The target is a PIN domain nuclease from Spirochaetota: MNLILDTHIILWWMDDSDLLPKRYHRAISDINNICFVSAASIWEISIKSSIGKLDIPDNYMEVLFDQNFKELPISWQHTDRVRSLPMYHKDPFDRLLIVQAIVENLTLLSVDKIISEYNVDILAV

The starting binder is a nanobody, numbered sequentially along its chain: QVQLQESGGGLVQAGGSLRLSCAASGNITSNDAMGWYRQAPGKEREFVAGIYQEYEVYADSVKGRFTISRDNAKNTVYLQMNSLKPEDTAVYYCAAQLSSNFRKYWGQGTQVTVSS

Co-folded model of the target and the binder:
Amino acid sequence: MNLILDTHIILWWMDDSDLLPKRYHRAISDINNICFVSAASIWEISIKSSIGKLDIPDNYMEVLFDQNFKELPISWQHTDRVRSLPMYHKDPFDRLLIVQAIVENLTLLSVDKIISEYNVDILAV
Amino acid sequence: QVQLQESGGGLVQAGGSLRLSCAASGNITSNDAMGWYRQAPGKEREFVAGIYQEYEVYADSVKGRFTISRDNAKNTVYLQMNSLKPEDTAVYYCAAQLSSNFRKYWGQGTQVTVSS
């Protein structure tokens, strides 16, 4: 599977959190899957860290790279397509992740119930 | 700043039930994760149950017996513990993890003792 992680899933993975669904832990650990981390999630993390709202290790990007996470850049196709996305979810970072998952045909890992209202592939927990 | 206060612990016979409560001070919403951990004598603290929005997660040892729930109006999370066993004896801790900073906050703990 080609997977994209929402920001909460990335953070739960790095923290080895008990909240991370076991099926998600298995899917991310499976060497046959490709896991993408969006530039949108890195941007959200950077904003929260810069304002003192998120403690994250300085080397977290290197850790993600060493664990074979693939960068998913943001394109004009992604950012323009957001304007036609229904306004069920209001968070601009999550809205962009949903569009990227649709446009790039990726399976989204998220426990957010609002996201399930979109026509996007979500890995069941 | 978040402060957590557990209540509802006590002594109960095996097969019985207890309901733990955790009242949170400060701004906690359904977008913040809350949960329960426990620590038995001589053991490490272990995860029991967690809740984030409508997503619930349980440790295998309590699945089907325990239910976590949240009352956002009272800023309170609950753990309904049914079919209690002596191995459920522990100090139970409430935990909250804010989505805004991912910092984890802990309560003082409440003792649950299950007699055989």
């Amino acid at each position: 599977m080609n997977l994209i992680l929402d920001t909460h899933i990335i953070l739960w993975w790095m923290d080895d959190s008990d909240l991370l669904p076991k099926r998600y832990h298995r899917a991310i650990s499976d060497i046959n899957n490709i896991c993408f981390v969006s530039a949108a999630s890195i941007w959200e993390i950077s904003i929260k860290s810069s304002i003192g709202k998120l403690d994250i290790p300085d080397n977290y990007m290197e850790v993600l790279f060493d664990q074979n996470f693939k960068e998913l850049p943001i394109s004009w196709q992604h950012t323009d397509r957001v304007r036609s996305l229904p306004m069920y979810h209001k968070d601009p970072f999550d809205r962009l992740l949903i569009v990227q998952a649709i446009v790039e045909n990726l399976t989204l890992l998220s426990v957010d119930k609002i996201i399930s209202e979109y026509n996007v592939d979500i890995l069941a927990v | 700043q978040v402060q957590l206060q557990e209540s509802g612990g006590g002594l109960v016979q095996a097969g019985g039930s207890l309901r733990l409560s955790c009242a949170a001070s400060g701004n906690i919403t359904s977008n913040d994760a809350m949960g329960w951990y426990r620590q038995a004598p001589g053991k490490e603290r272990e995860f029991v149950a967690g809740i984030y929005q409508e997503y619930e997660v349980y440790a295998d040892s309590v699945k089907g017996r325990f239910t976590i729930s949240r009352d956002n109006a009272k800023n309170t999370v609950y753990l309904q513990m049914n079919s209690l066993k002596p191995e459920d004896t522990a100090v139970y801790y409430c935990a909250a993890q804010l989505s805004s900073n991912f910092r984890k906050y802990w309560g003082q703990g409440t003792q649950v003792t299950v007699s055989s």

All structures and binding effects described here are computed, not measured.

What happens if the binder's Ala33 (CDR1), which grazes target Leu19, goes to Gly, and Tyr52 (CDR2), which packs against target His8, Trp12 and Val111, goes to Leu? The mutant is predicted to destabilize the complex severely. No reliable pose emerges, and either substitution could be responsible.

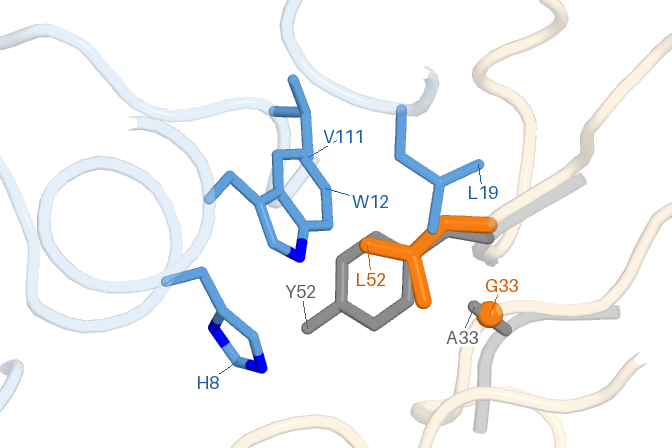
Ala33 to Gly and Tyr52 to Leu near His8, Trp12, Leu19 and Val111, with old side chains gray, new ones orange and target residues blue. Here and below, any dashes link polar atoms that lie close in one sampled model; the text counts only contacts that most of the models share.

How does the binder fare with Tyr55 to Gly (CDR2), plus Ser100 to Arg and Asn101 to Leu (CDR3)? Tyr55 hydrogen-bonds to the backbone of target Leu19 and lies against Pro21, Val111 and Val125. Ser100 skims target Lys48, Lys53 and Leu54, while Asn101 pairs backbones with Lys53. The mutant scores far below the start, with no dependable pose. Losing the ring is one plausible cause.

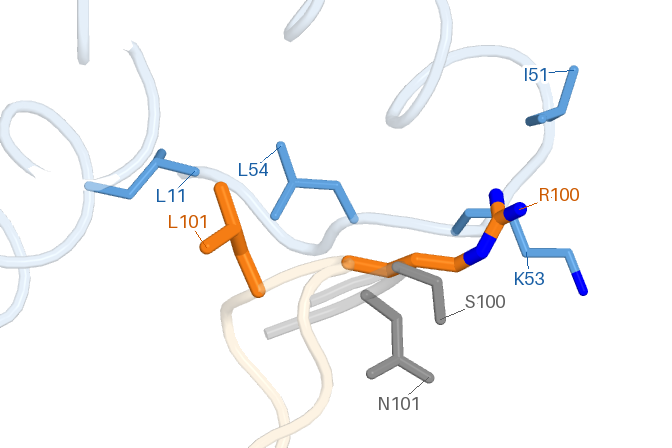
Ser100 to Arg and Asn101 to Leu, laid onto the earlier pose near target Leu11, Ile51, Lys53 and Leu54.

Binder Val57 (CDR2) rests on target Leu19, so what does Val57 to Leu do? It is predicted to be deleterious. Leucine keeps that contact, leaving the loss unexplained, though its longer shape may fit less well.

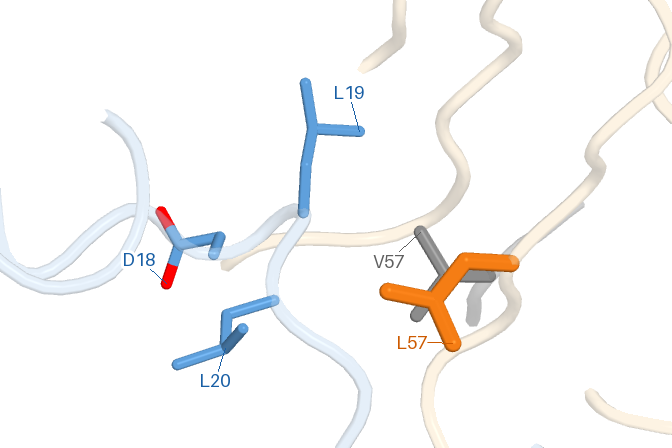
Val57 to Leu beside target Asp18, Leu19 and Leu20.

What about Tyr55 to Leu with Asn101 to Gln, replacing the ring against target Pro21 and the residue against target Lys53? The pair is predicted to be strongly deleterious, and the pose becomes uncertain. Leucine lacks tyrosine's flat face and hydroxyl, which may matter, but the substitutions cannot be separated.

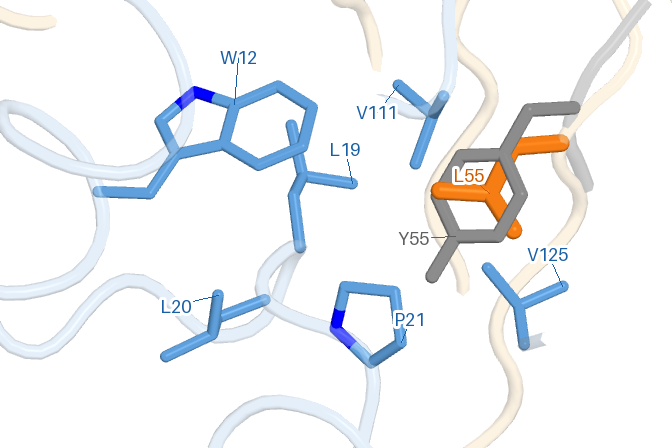
Tyr55 to Leu among target Trp12, Leu19, Leu20, Pro21, Val111 and Val125.

Does Ser100 to Gly matter, given serine's light contact with target Lys48, Lys53 and Leu54? It is predicted to be neutral and is not kept. Glycine only brushes Leu54. Binder Phe102 gains packing against target Ile56 while Asn101 loses its backbone bond to Lys53, changes that perhaps cancel.

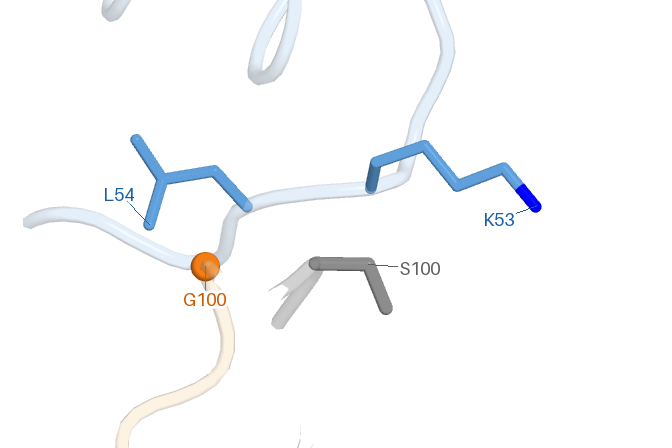
Ser100 to Gly near target Lys53 and Leu54, with the old binder laid onto the new pose.

In CDR2, Gly50 grazes target Leu19 and Val57 leans on it. What if both become Ile? The mutant scores far below the start and has no trustworthy pose. The added branched bulk may crowd the area around Leu19.

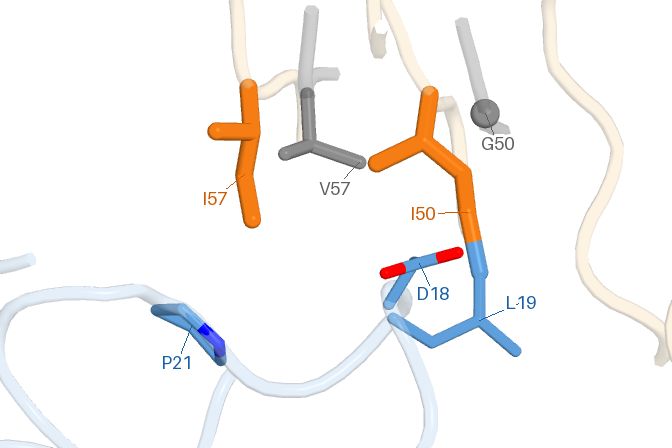
Gly50 to Ile and Val57 to Ile near target Asp18, Leu19 and Pro21.

What comes of Ser30 to Ile, at a CDR1 position with no lasting target contact? The predicted effect is neutral, and serine stays. Isoleucine finds no steady partner either, which probably explains the indifference.

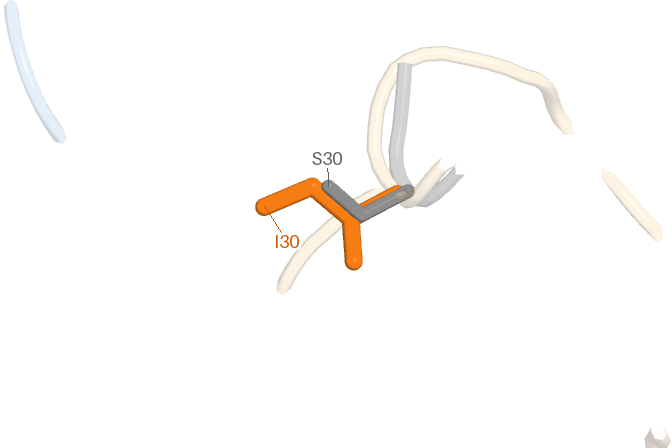
Ser30 to Ile, with no target residue close enough to draw.

What does Tyr52 to Leu do alone, replacing the ring against target His8, Trp12 and Val111? It scores level with the start and is set aside. Leucine holds only Trp12, and binder Glu54 stops packing against target Lys113. This tolerance suggests that the first mutant's loss came from Ala33 to Gly or from the combination.

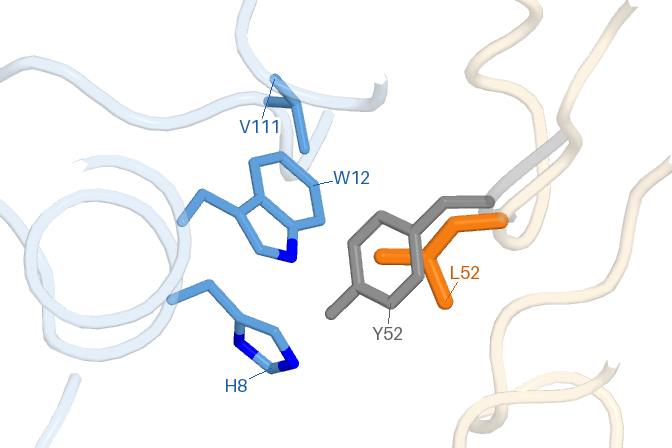
Tyr52 to Leu beside target His8, Trp12 and Val111.

How do Gln53 to Arg (CDR2), Ser99 to Asp (CDR3) and Asn101 to Gly act together? Gln53 skims target Val111, Asp112 and Lys113, Ser99 skims His8 and Lys48, and Asn101 bonds to the Lys53 backbone. The mutant is predicted to stabilize the complex and becomes the best design so far. Arg53 forms a salt bridge with target Asp112, and Asp99 with Lys48. Gly101 gives up the backbone bond, while Phe102 gains target Met14, Ile56 and Pro57. Charge pairing and a more pliable loop could both contribute.

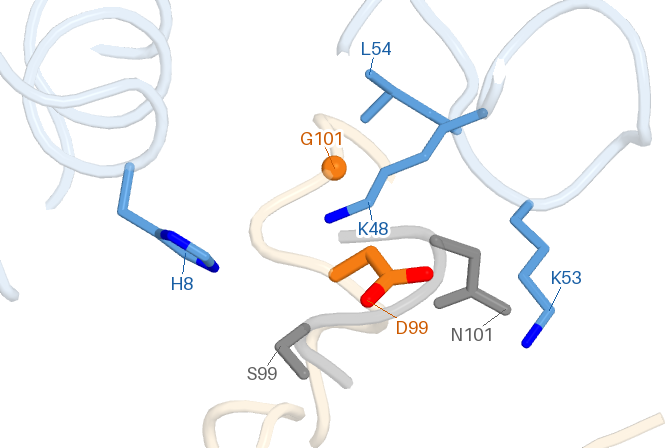
Ser99 to Asp and Asn101 to Gly near target His8, Lys48, Lys53 and Leu54.

Binder Lys104 (CDR3) just reaches target Asp15, so what follows from Lys104 to Arg? It is predicted to be neutral and is dropped. Arginine makes a salt bridge with Asp15, but binder Gln97 loses its hydrogen bond there and Asp99 its bridge to Lys48, apparently offsetting the gain.

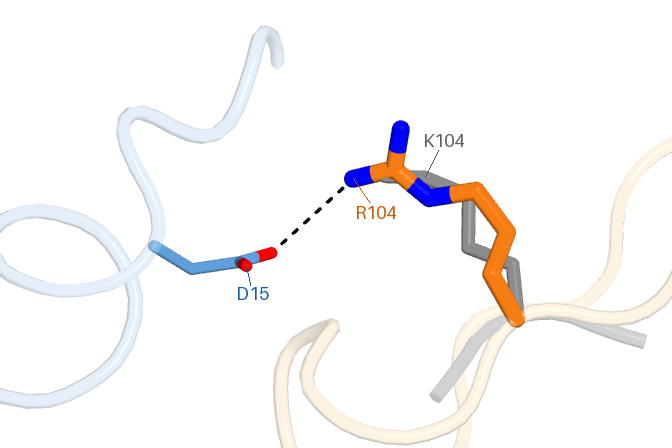
Lys104 to Arg beside target Asp15.

What about Tyr52 to Pro, Gln97 to Glu and Phe102 to Tyr? Tyr52 now also hydrogen-bonds to target His8. In CDR3, Gln97 bonds to target Asp15, and Phe102 lies against Met14, Asp15, Ile56 and Pro57. The mutant scores far below the best design so far, with no credible pose. Proline may distort CDR2, glutamate may repel Asp15, or the added hydroxyl may suit a largely nonpolar patch poorly.

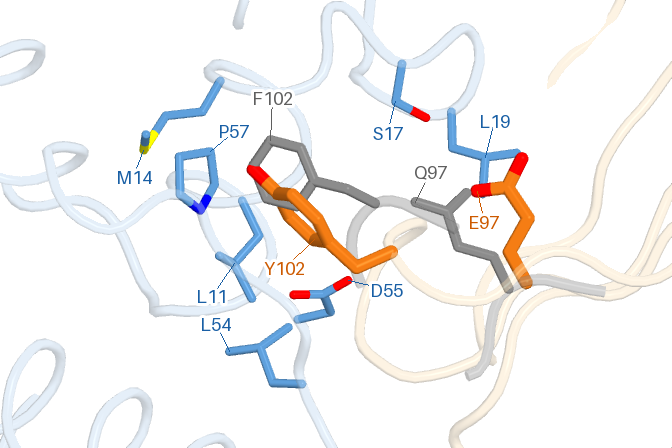
Gln97 to Glu and Phe102 to Tyr near target Leu11, Met14, Ser17, Leu19, Leu54, Asp55 and Pro57.

What is the effect of Tyr52 to Phe, removing the hydroxyl from the residue bonded to target His8? It is predicted to be beneficial and is carried forward. The hydrogen bond disappears, but packing against His8, Trp12 and Val111 remains. Phenylalanine may avoid the cost of burying a polar group while keeping the coverage that leucine lacks.

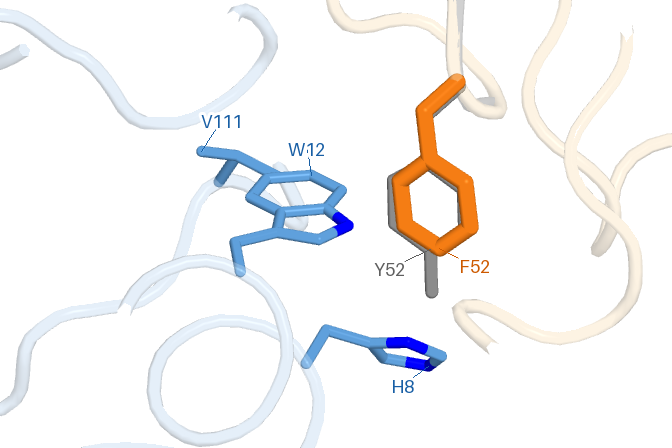
Tyr52 to Phe beside target His8, Trp12 and Val111.

How do Arg53 to Gln and Ser100 to Gly fare together? Arg53 bridges to target Asp112, while Ser100 now presses on His8 and Leu11 and hydrogen-bonds to Trp12. The mutant scores above its parent and becomes the best design so far. Both new residues make only faint contact. Binder Asn31 gains a backbone hydrogen bond to target His8 and Glu54 packs against Lys113, although framework Lys63 approaches the like-charged target Lys22. The binder may settle better overall. Gly100 was neutral earlier, so any benefit from it presumably depends on its surroundings.

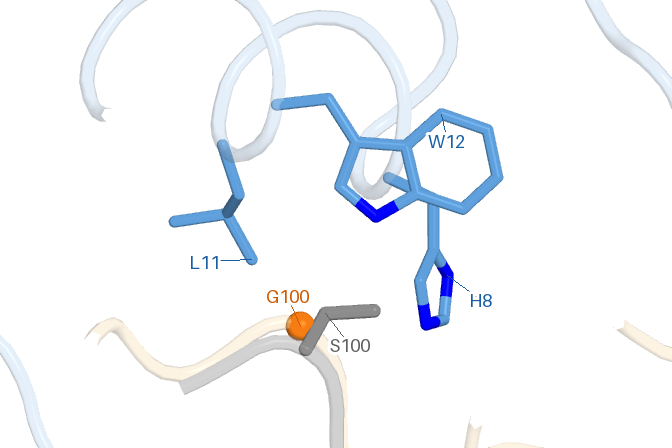
Ser100 to Gly near target His8, Leu11 and Trp12.

What does Asp99 to Ser do, at the position salt-bridged to target Lys48? It is predicted to destabilize the complex, so aspartate stays. Serine merely grazes target His8, Leu11, Lys53 and Leu54. Asn31 loses its bond to His8, and Lys63 leaves Lys22. This lone reversal suggests that the Lys48 pairing helps anchor CDR3.

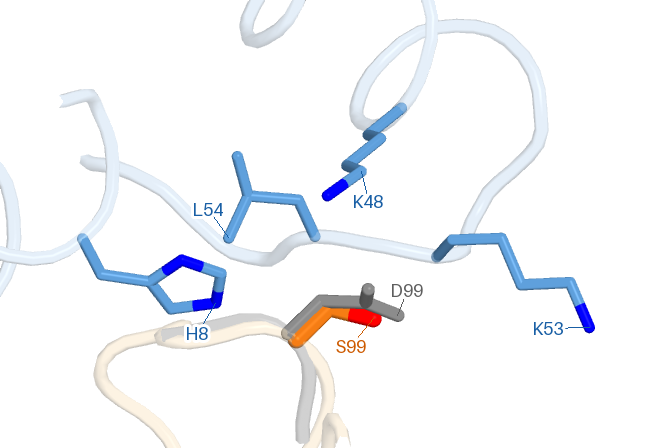
Asp99 to Ser near target His8, Lys48, Lys53 and Leu54.

What about Gly100 to Arg with Gly101 to Phe? Gly100 skims target His8, Leu11, Trp12 and Leu54, and Gly101 skims Asp15, Leu54 and Asp55. The pair is predicted to be strongly deleterious. Arg100 lies against the like-charged target Lys53, and Phe101 hardly reaches Asp55. The Asn31 bond and Glu54 packing vanish, as does the approach of Lys63 to Lys22. Bulk probably displaces the loop.

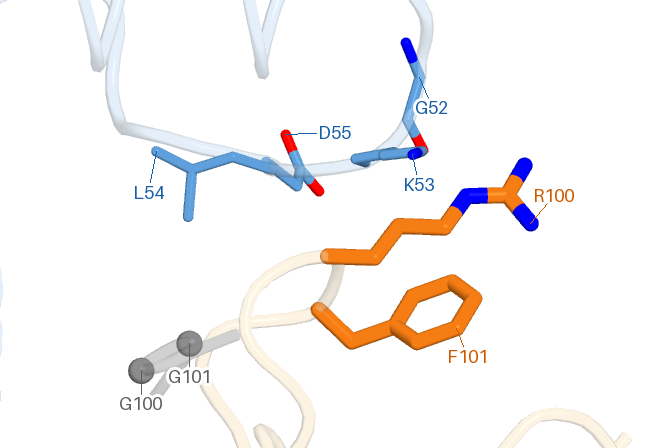
Gly100 to Arg and Gly101 to Phe near target Gly52, Lys53, Leu54 and Asp55, with the old binder laid onto the new pose.

The best design overall carries Tyr52 to Phe, Ser99 to Asp, Ser100 to Gly and Asn101 to Gly. It scores far above the start, with a confidently predicted interface: QVQLQESGGGLVQAGGSLRLSCAASGNITSNDAMGWYRQAPGKEREFVAGIFQEYEVYADSVKGRFTISRDNAKNTVYLQMNSLKPEDTAVYYCAAQLDGGFRKYWGQGTQVTVSS

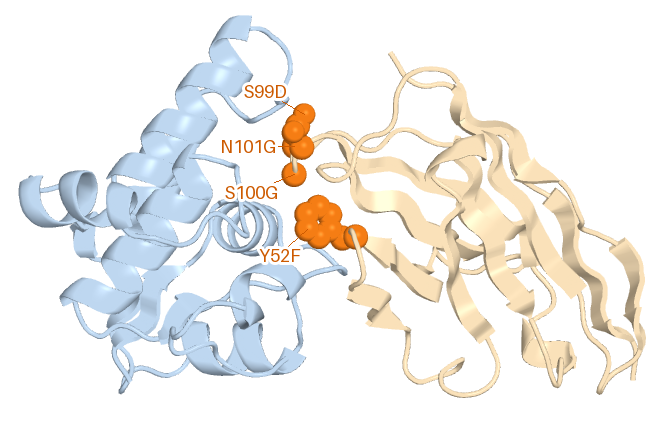
The final complex, with target pale blue, binder pale orange and side chains that differ from the start as orange spheres.

Against this target, the predictions favor aromatic packing flanked by matched charges. Binder Phe52 covers target His8, Trp12 and Val111. Tyr55 lies against Trp12, Pro21, Val111 and Val125 and bonds to the Leu19 backbone, while Phe102 covers Leu11, Met14, Asp15, Ile56 and Pro57. Binder Asp99, Glu54 and Asp60 pair with the target's helical Lys48, Lys113 and Lys22, respectively. Gln97 bonds to target Trp12 and Asp15, and framework Tyr37 and Phe47 meet target Asp18. Of these, only Phe52 and Asp99 are tested by single substitutions.

The predictions also favor valine at binder position 57 and glycines at 100 and 101. They argue against leucine at 57, against losing the acid at 99 and, from combined mutants only, against removing Tyr55 or adding bulk at 50, 100 and 101. A new salt bridge offers little predicted benefit when it displaces existing contacts.